Changing a minibinder against a HigA2-like protein from Neorickettsia

The target is a HigA2-like helix-turn-helix domain-containing protein from Neorickettsia, and the sequence used may be just one domain of it. The site is a groove edged by strands and lined with nonpolar side chains from nearby helices.

Target sequence: MLKDIVRDDKISEGGEYVDVDRFSISDPSQLSDVRSILVKRISQIIAYNNWSQKYAASLLKIDQPKVSQIKSFKTEGFSLERLLKFFILLGWKVDVRLTK

Starting binder, 79 residues: SEEEEEELERLLEKLRKRYPNYAAIIEALMGAQDIKKIKRAAERLLELLEAAAEAEEEEEDGGIKFELVIRREDEEEEQ

Co-folded model of the target and the binder:
């Protein structure tokens, strides 16, 4: 049982969009900022759930040095694709839509 | 499926030649999405870009944007 997930106020009750990130991307130069924000968000999720680095590593399917990089907000070595897969591993939904 | 992968690759090749910036964005998002969703997005993107080009809009992009949404849903997933 994941008792450390009791910080549901950071994760919306019932899965509503209270705890959601939305990005509007129209140019590749914006992707660096998106990656930085996602690394910070993953670090926040780990901290709010009070997960050890070892446990977070098992959830994200990476080694502990990589978790340490996330906790230090390092973006090097983390493609956008990889960061999005981390959210999927944590049970989040990732959707891409076109808007005009 | 292998058919969908082939169709997606053809769409991406077309995008890379004509709209390289948009191709870079969709490829960056591609691995985290279901391939059917990415293919549909690529098809929709080409439709919008070609319509904008036919309308002779001075600012060619037509204001098309990718909305990336990362959200926590309840634990229920569609089966």
């Amino acid at each position: 049982m994941l008792k450390d997930i009791v910080r549901d106020d950071k994760i919306s009750e019932g899965g509503e969009y209270v705890d959601v990130d939305r990005f509007s991307i129209s140019d590749p130069s914006q992707l660096s900022d998106v990656r930085s924000i996602l690394v910070k968000r993953i670090s926040q999720i780990i901290a709010y759930n009070n997960w050890s680095q070892k446990y977070a590593a098992s959830l994200l399917k990476i080694d502990q040095p990589k978790v340490s990089q996330i906790k230090s907000f390092k973006t090097e070595g983390f493609s956008l694709e990889r960061l999005l897969k981390f959210f999927i591993l944590l049970g989040w939904k990732v959707d891409v839509r076109l808007t005009k | 499926s292998e058919e969908e992968e082939e169709e997606l690759e053809r769409l991406l090749e077309k995008l890379r030649k004509r709209y390289p910036n948009y191709a870079a964005i969709i490829e960056a998002l591609m691995g985290a999405q279901d391939i059917k969703k990415i293919k549909r997005a690529a098809e929709r993107l080409l439709e919008l870009l070609e319509a904008a080009a036919e309308a002779e809009e001075e600012e060619e992009d037509g204001g098309i944007k990718f909305e990336l949404v990362i959200r926590r849903e309840d634990e229920e997933e569609e089966q």

The binder slots its own strand, around residues 65–71, between target strands Val20–Ile25 and Lys93–Thr99. Its second and third helices rest alongside, reaching target Pro28, Leu80, Leu84 and Leu98. All structures and outcomes here are computed, and none has been measured. Each step makes changes to the parent, the best binder so far, and is compared with it.

Step 1. What do p.Tyr22Pro + p.Ala41Glu do to the starting design? Result: The variant scores far below the parent, and no reliable complex emerges. Binder Tyr22 has no lasting target contact, but proline there could disrupt the second helix. Ala41, in the third helix, grazes target Leu98, so glutamate would bring charge to a greasy surface. Either could be responsible.

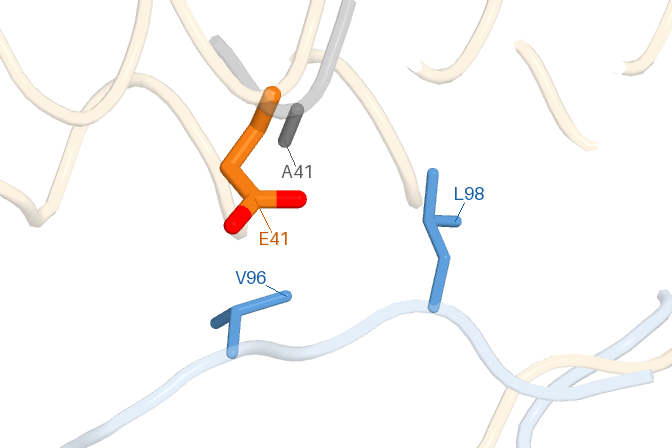
The p.Ala41Glu change laid onto the parent's pose near Val96 and Leu98, with the old side chain gray, the new one orange and target residues blue. Each close-up shows one of several predicted models, with close polar atoms joined by dashes; a bond that most other predictions lack is treated as absent in the text.

Step 2. How does the end of the strand respond to p.Arg71Met + p.Arg72His? Result: Predicted affinity is essentially unchanged, and the parent stays. Methionine keeps the packing on target Val20 and the backbone hydrogen bond to Lys93. Histidine still rests on target Trp92 and adds a backbone bond to Asp19. Neither arginine's charge appears essential.

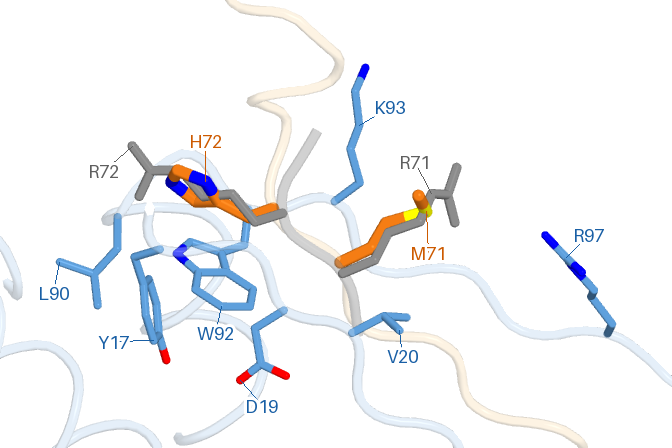
The p.Arg71Met + p.Arg72His changes with target Asp19, Val20, Trp92 and Lys93.

Step 3. What follows from p.Asn21Thr + p.Leu48Met + p.Arg71Gly? Result: The set is expected to hurt and is dropped. In the binder's helices, Thr21 retains the contact with target Pro28, while residue 48 moves from target Leu98 to Lys100. Gly71 keeps its backbone bond to target Lys93 but has no side chain to cover Val20. These contacts don't single out a cause.

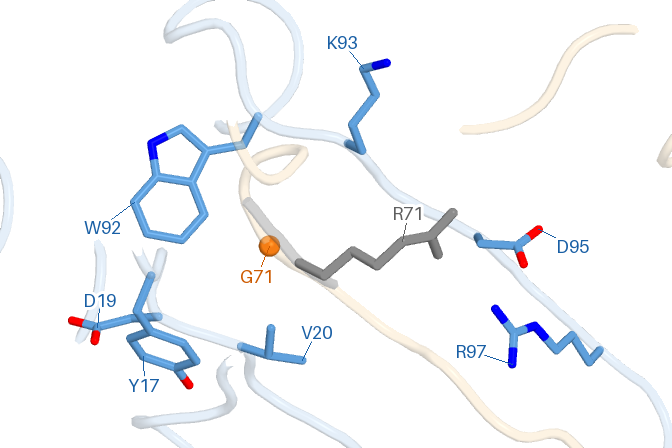
The p.Arg71Gly change with target Val20, Lys93 and Asp95.

Step 4. What is the effect of p.Ala28Trp + p.Asp74Tyr? Result: This variant is predicted to bind worse, so the parent remains. Trp28, in the second helix, presses on target Leu31 and Leu80, which alanine only brushes. Tyr74 gives a previously unengaged loop position packing on target Val18 and a backbone bond to Glu16. Binder Arg71 loses target Val20, but the mostly added contacts leave the decline unexplained.

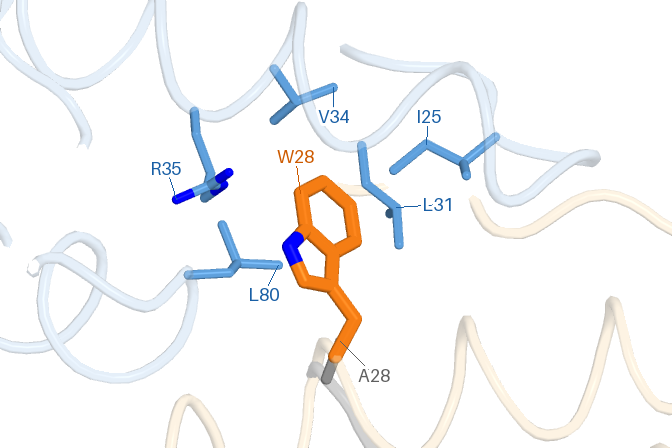
The p.Ala28Trp change with target Leu31, Val34 and Leu80.

Step 5. How does the binder fare with p.Gln33Asn + p.Leu68Asn? Result: It scores far below the parent, with no dependable placement on the target. Gln33, in a binder loop, hydrogen-bonds to the backbone of target Val94, which shorter asparagine might not reach. Leu68, mid-strand, nestles against target Phe23, Ile25 and Leu84. An amide there would probably shed water without finding hydrogen-bond partners, a costly exchange.

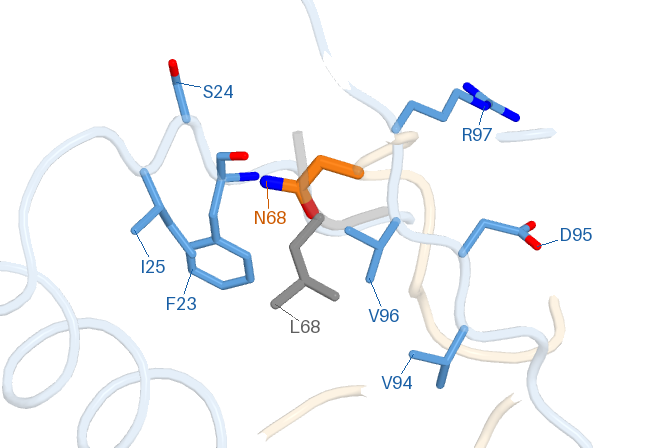
The p.Leu68Asn change laid onto the parent's pose, with target Phe23, Ile25 and Val96.

Step 6. What about p.Gln33Leu + p.Glu75Val? Result: Predicted affinity is higher, and both changes pass into the new parent. Leu33 trades the hydrogen bond for packing on target Val94 and Val96, a natural match between nonpolar side chains. Binder Asn21 also gains a hydrogen bond to target Asp27, while Leu29 loses target Val96. Loop position 75 makes no persistent contact before or after, so leucine is the likelier contributor, though it is not tested alone.

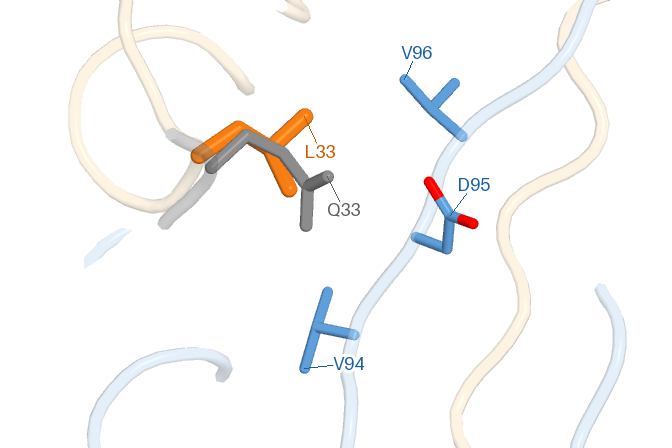
The p.Gln33Leu change with target Val94, Asp95 and Val96.

Step 7. How does the strand take p.Phe66Tyr + p.Val69Leu? Result: The pair is computed to be strongly unfavorable and is discarded. Tyr66 keeps phenylalanine's backbone bond to target Ile25 and its packing on Val96 and Leu98. Leu69 keeps the backbone bond to target Asp95 and adds contact with Arg22 and Arg97. Nothing here explains the drop. Possibly the tyrosine hydroxyl is poorly accommodated, or leucine supports the strand less well than beta-branched valine.

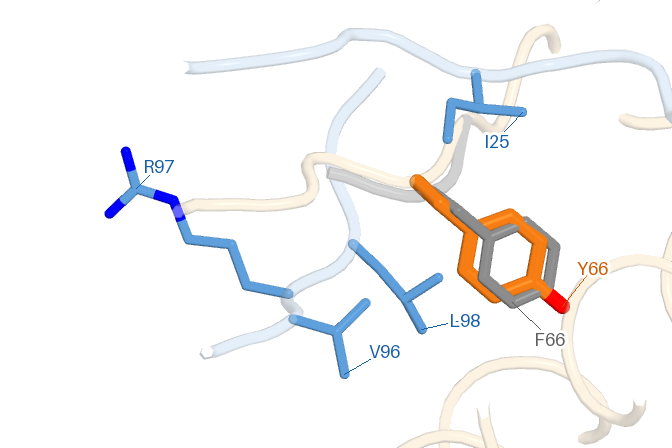
The p.Phe66Tyr change with target Ile25, Val96 and Leu98.

Step 8. What comes of p.Ala32Arg + p.Glu67Gln + p.Glu73Trp? Result: Predicted affinity is much lower, and none is kept. At binder position 32, alanine's close fit against target Glu81 and Leu84 gives way to a backbone hydrogen bond with Glu81, while nearby Leu33 loses target Val94. Gln67 forfeits the salt bridges to target Arg22 and Arg97, and loop residue 73 moves from target Lys93 to Gly91. A long, charged arginine may suit this snug helix position poorly, but its effect is not isolated.

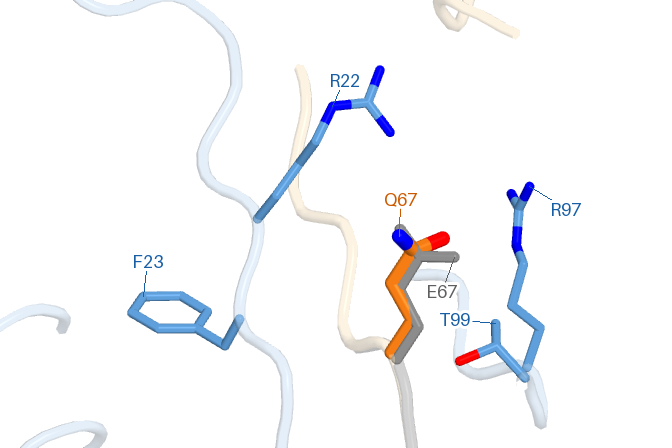
The p.Glu67Gln change with target Arg22, Arg97 and Thr99.

Step 9. Where do p.Phe66Val + p.Glu67Leu + p.Arg72Phe leave the design? Result: It scores about level with the parent, which stays. Val66 gives up packing on target Val96 and Leu98, and Leu67 gives up the salt bridges, yet their backbone bonds persist. Phe72 loses a hydrogen bond to target Tyr17 but adds Ile5 and Val6 to its contact with Trp92. Either the gain offsets the losses, or these side chains matter less than the strand pairing.

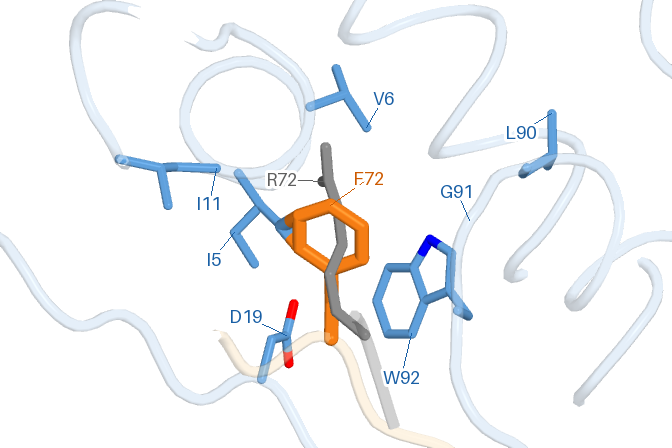
The p.Arg72Phe change with target Ile5, Val6 and Trp92.

Step 10. What happens with p.Ile64Val + p.Glu67Tyr + p.Leu68Gln? Result: The variant scores far below the parent and has no convincing bound arrangement. Valine shortens a loop residue that touches target Leu98 and Lys100, and tyrosine removes the charge facing target Arg22 and Arg97. Since step 9 tolerates losing that charge, suspicion falls on Gln68, another polar side chain aimed at the groove's nonpolar floor.

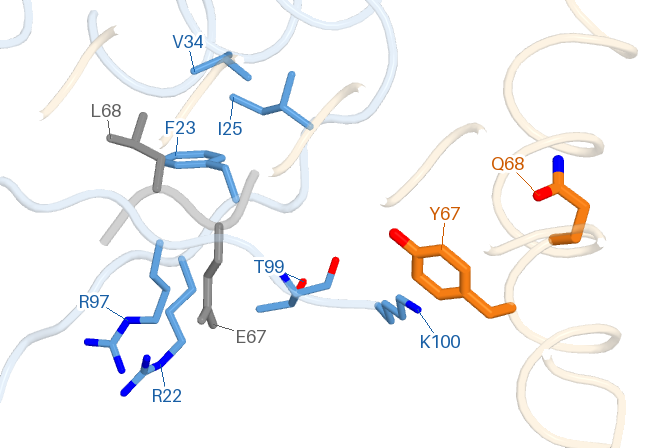
The p.Glu67Tyr + p.Leu68Gln changes laid onto the parent's pose, with target Arg22, Phe23, Ile25 and Arg97.

Step 11. And p.Lys65Tyr + p.Glu67Lys + p.Leu68Gln? Result: This set is expected to hurt badly, and again no trustworthy complex forms. Tyrosine replaces a strand lysine lying against target Ser26, and Lys67 would face the like-charged target Arg22 and Arg97. Every variant with a polar residue at binder position 68 loses its defined placement, which suggests that leucine is an anchor, although other changes always accompany its removal.

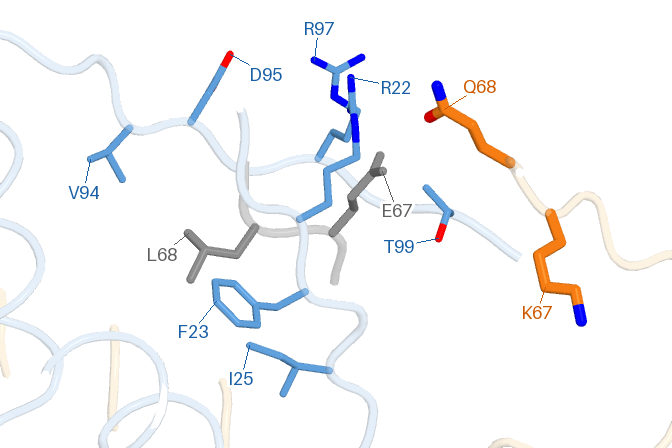
The p.Leu68Gln + p.Glu67Lys changes laid onto the parent's pose, with target Arg22, Phe23, Ile25 and Arg97.

Step 12. What do p.Glu67Asn + p.Glu78Pro bring? Result: The pair is computed to be roughly neutral and is not adopted. Asn67 replaces the salt bridges with hydrogen bonds to target Thr99 and the Arg97 backbone. Tail residue 78 stays clear of the target, while binder Glu57 picks up a salt bridge to target Lys100. Negative charge at 67 looks dispensable, so its loss alone probably doesn't explain step 8.

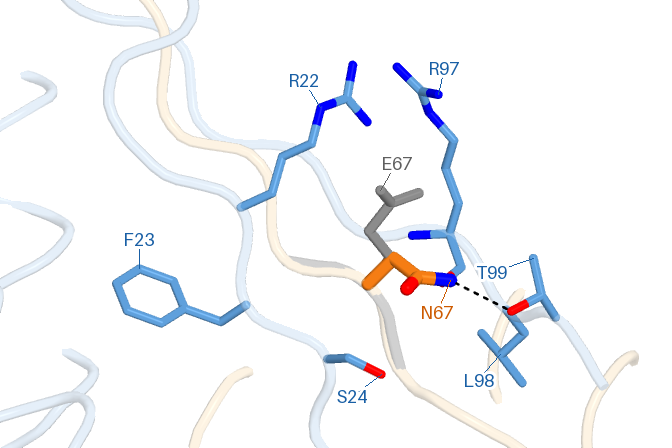
The p.Glu67Asn change with target Arg22, Arg97 and Thr99.

Step 13. How do p.Ile25Met + p.Val69Glu compare with the parent? Result: Predicted affinity is lower, so both are set aside. In the binder's second helix, Met25 keeps target Ile25 and Pro28 and reaches Leu31, but leaves Ser26 and Asp27. Glu69 forms a salt bridge with target Arg22, yet sits close to the like-charged Asp95, and binder Glu67 loses its own salt bridges. The new charge may therefore cost more than it earns.

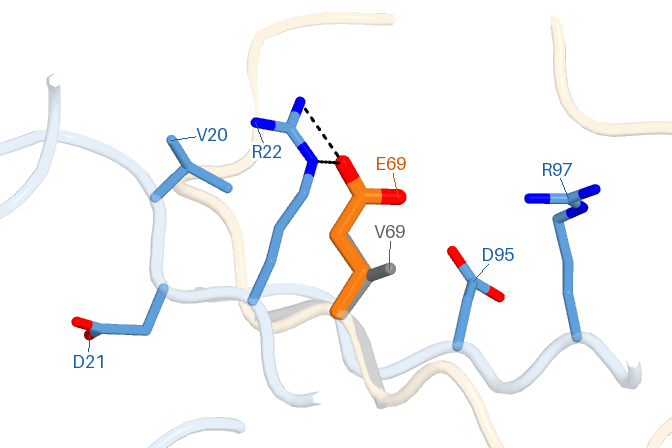
The p.Val69Glu change with target Val20, Arg22, Asp95 and Arg97.

Step 14. What is the outcome of p.Leu48Glu + p.Val69Lys + p.Ile70Tyr? Result: The design is predicted to bind far worse, and the parent stands. Ile70 normally fills a nonpolar pocket formed by target Leu38, Leu84, Phe87, Trp92 and Val94. Tyr70 loses those leucines, reaches toward target Asp19, Asp21 and Arg41, and switches its backbone bond from Asp21 to Asp19. Binder Lys69 touches target Val20, and Glu48 reaches target Thr99 and Lys100. The whole binder shifts, plausibly because tyrosine is too large for the pocket.

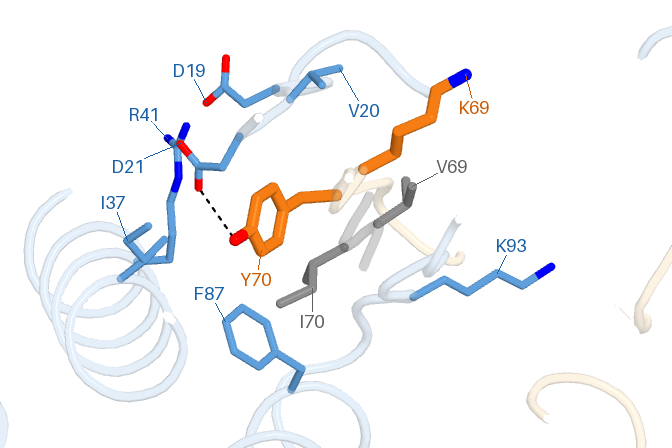
The p.Ile70Tyr + p.Val69Lys changes with target Asp19, Asp21, Arg41 and Phe87.

Step 15. What about the shorter residues of p.Arg71Gly + p.Glu73Asp? Result: Predicted affinity holds about steady, and the parent is retained. Gly71 again loses target Val20 while preserving its backbone bond to Lys93, and Asp73 now only skims that lysine. These side chains seem to contribute little, which points to the helix changes as the likelier trouble in step 3.

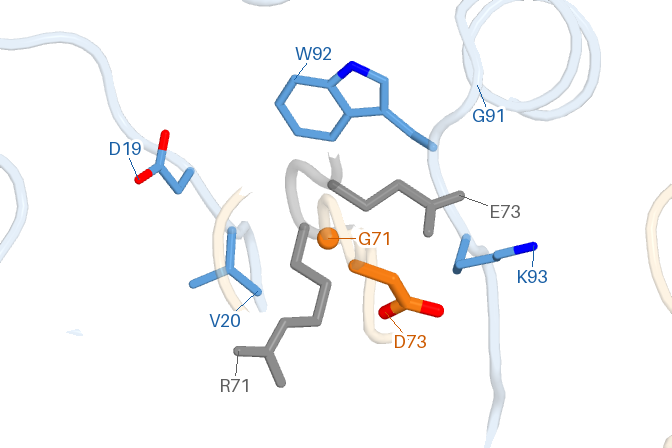
The p.Arg71Gly + p.Glu73Asp changes with target Val20, Trp92 and Lys93.

Step 16. What do p.Ala41Ile + p.Val69Ile + p.Asp74Gly do together? Result: The variant scores above the parent and replaces it, carrying all three changes forward. Ile41 packs against target Val96 and Leu98, filling space that alanine leaves open. Ile69 lies along target Arg22 and Arg97 and keeps the backbone bond to Asp95. Leucine makes the same contacts in step 7, so isoleucine's strand-friendly branching may matter. Loop position 74 remains unengaged, and binder Ile70 loses target Trp92. The credit cannot be divided among the changes.

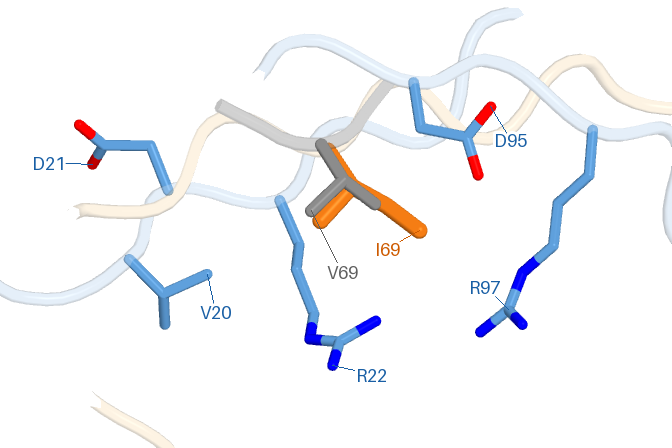
The p.Val69Ile change with target Arg22, Asp95 and Arg97.

Step 17. How does this parent respond to p.Ile26Phe + p.Lys37Arg + p.Arg71Gly? Result: It is predicted to bind about as well as before, and the changes are not kept. Binder position 26, in the second helix, has no consistent target contact either way. Arg37, in the third, preserves lysine's salt bridge to target Asp95, as a like-for-like charge should. Gly71 once more drops target Val20 while maintaining the strand pairing.

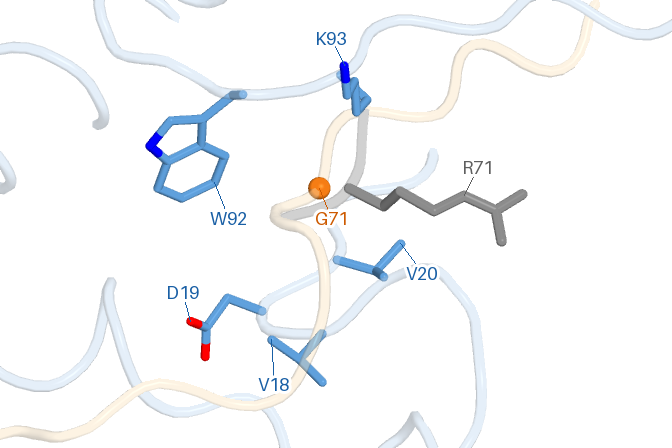
The p.Arg71Gly change with target Val18, Asp19, Val20 and Lys93.

The best design overall comes from step 16 and carries p.Gln33Leu + p.Ala41Ile + p.Val69Ile + p.Asp74Gly + p.Glu75Val. It is predicted to bind better than the start, with a confidently modelled interface in which binder Val75 now touches target Asp19.

Final binder: SEEEEEELERLLEKLRKRYPNYAAIIEALMGALDIKKIKRIAERLLELLEAAAEAEEEEEDGGIKFELIIRREGVEEEQ

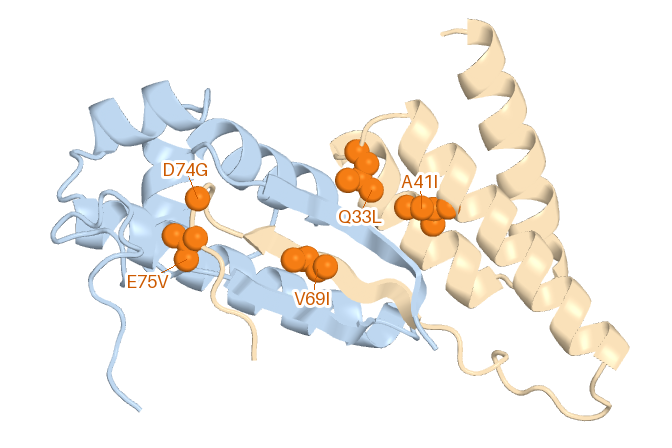
The whole final complex, with the target pale blue, the binder pale orange and side chains that differ from the start as orange spheres.

For this target, the predictions favor a binder strand that pairs with both edges of the groove and points aliphatic side chains into it: Leu68 against target Phe23, Ile25 and Leu84, and Ile70 against target Leu38, Leu84 and Phe87. They favor uncharged, beta-branched valine or isoleucine at binder position 69, and nonpolar Leu33 and Ile41 over target Val96 and Leu98. Binder Ile25 and a small Ala32 seat the second helix, while a positive residue at 37 complements target Asp95. Binder positions 71 and 72 are permissive, and 67 can do without its charge.

The predictions argue against polar residues at binder position 68, tyrosine at 66 or 70, charge at 41 or 69, bulk at 28 or 32, and proline in the second helix, though each warning rests on changes made in combination. Extra contacts alone are a poor guide, and the favored designs add modest nonpolar packing while leaving the strand pairing intact.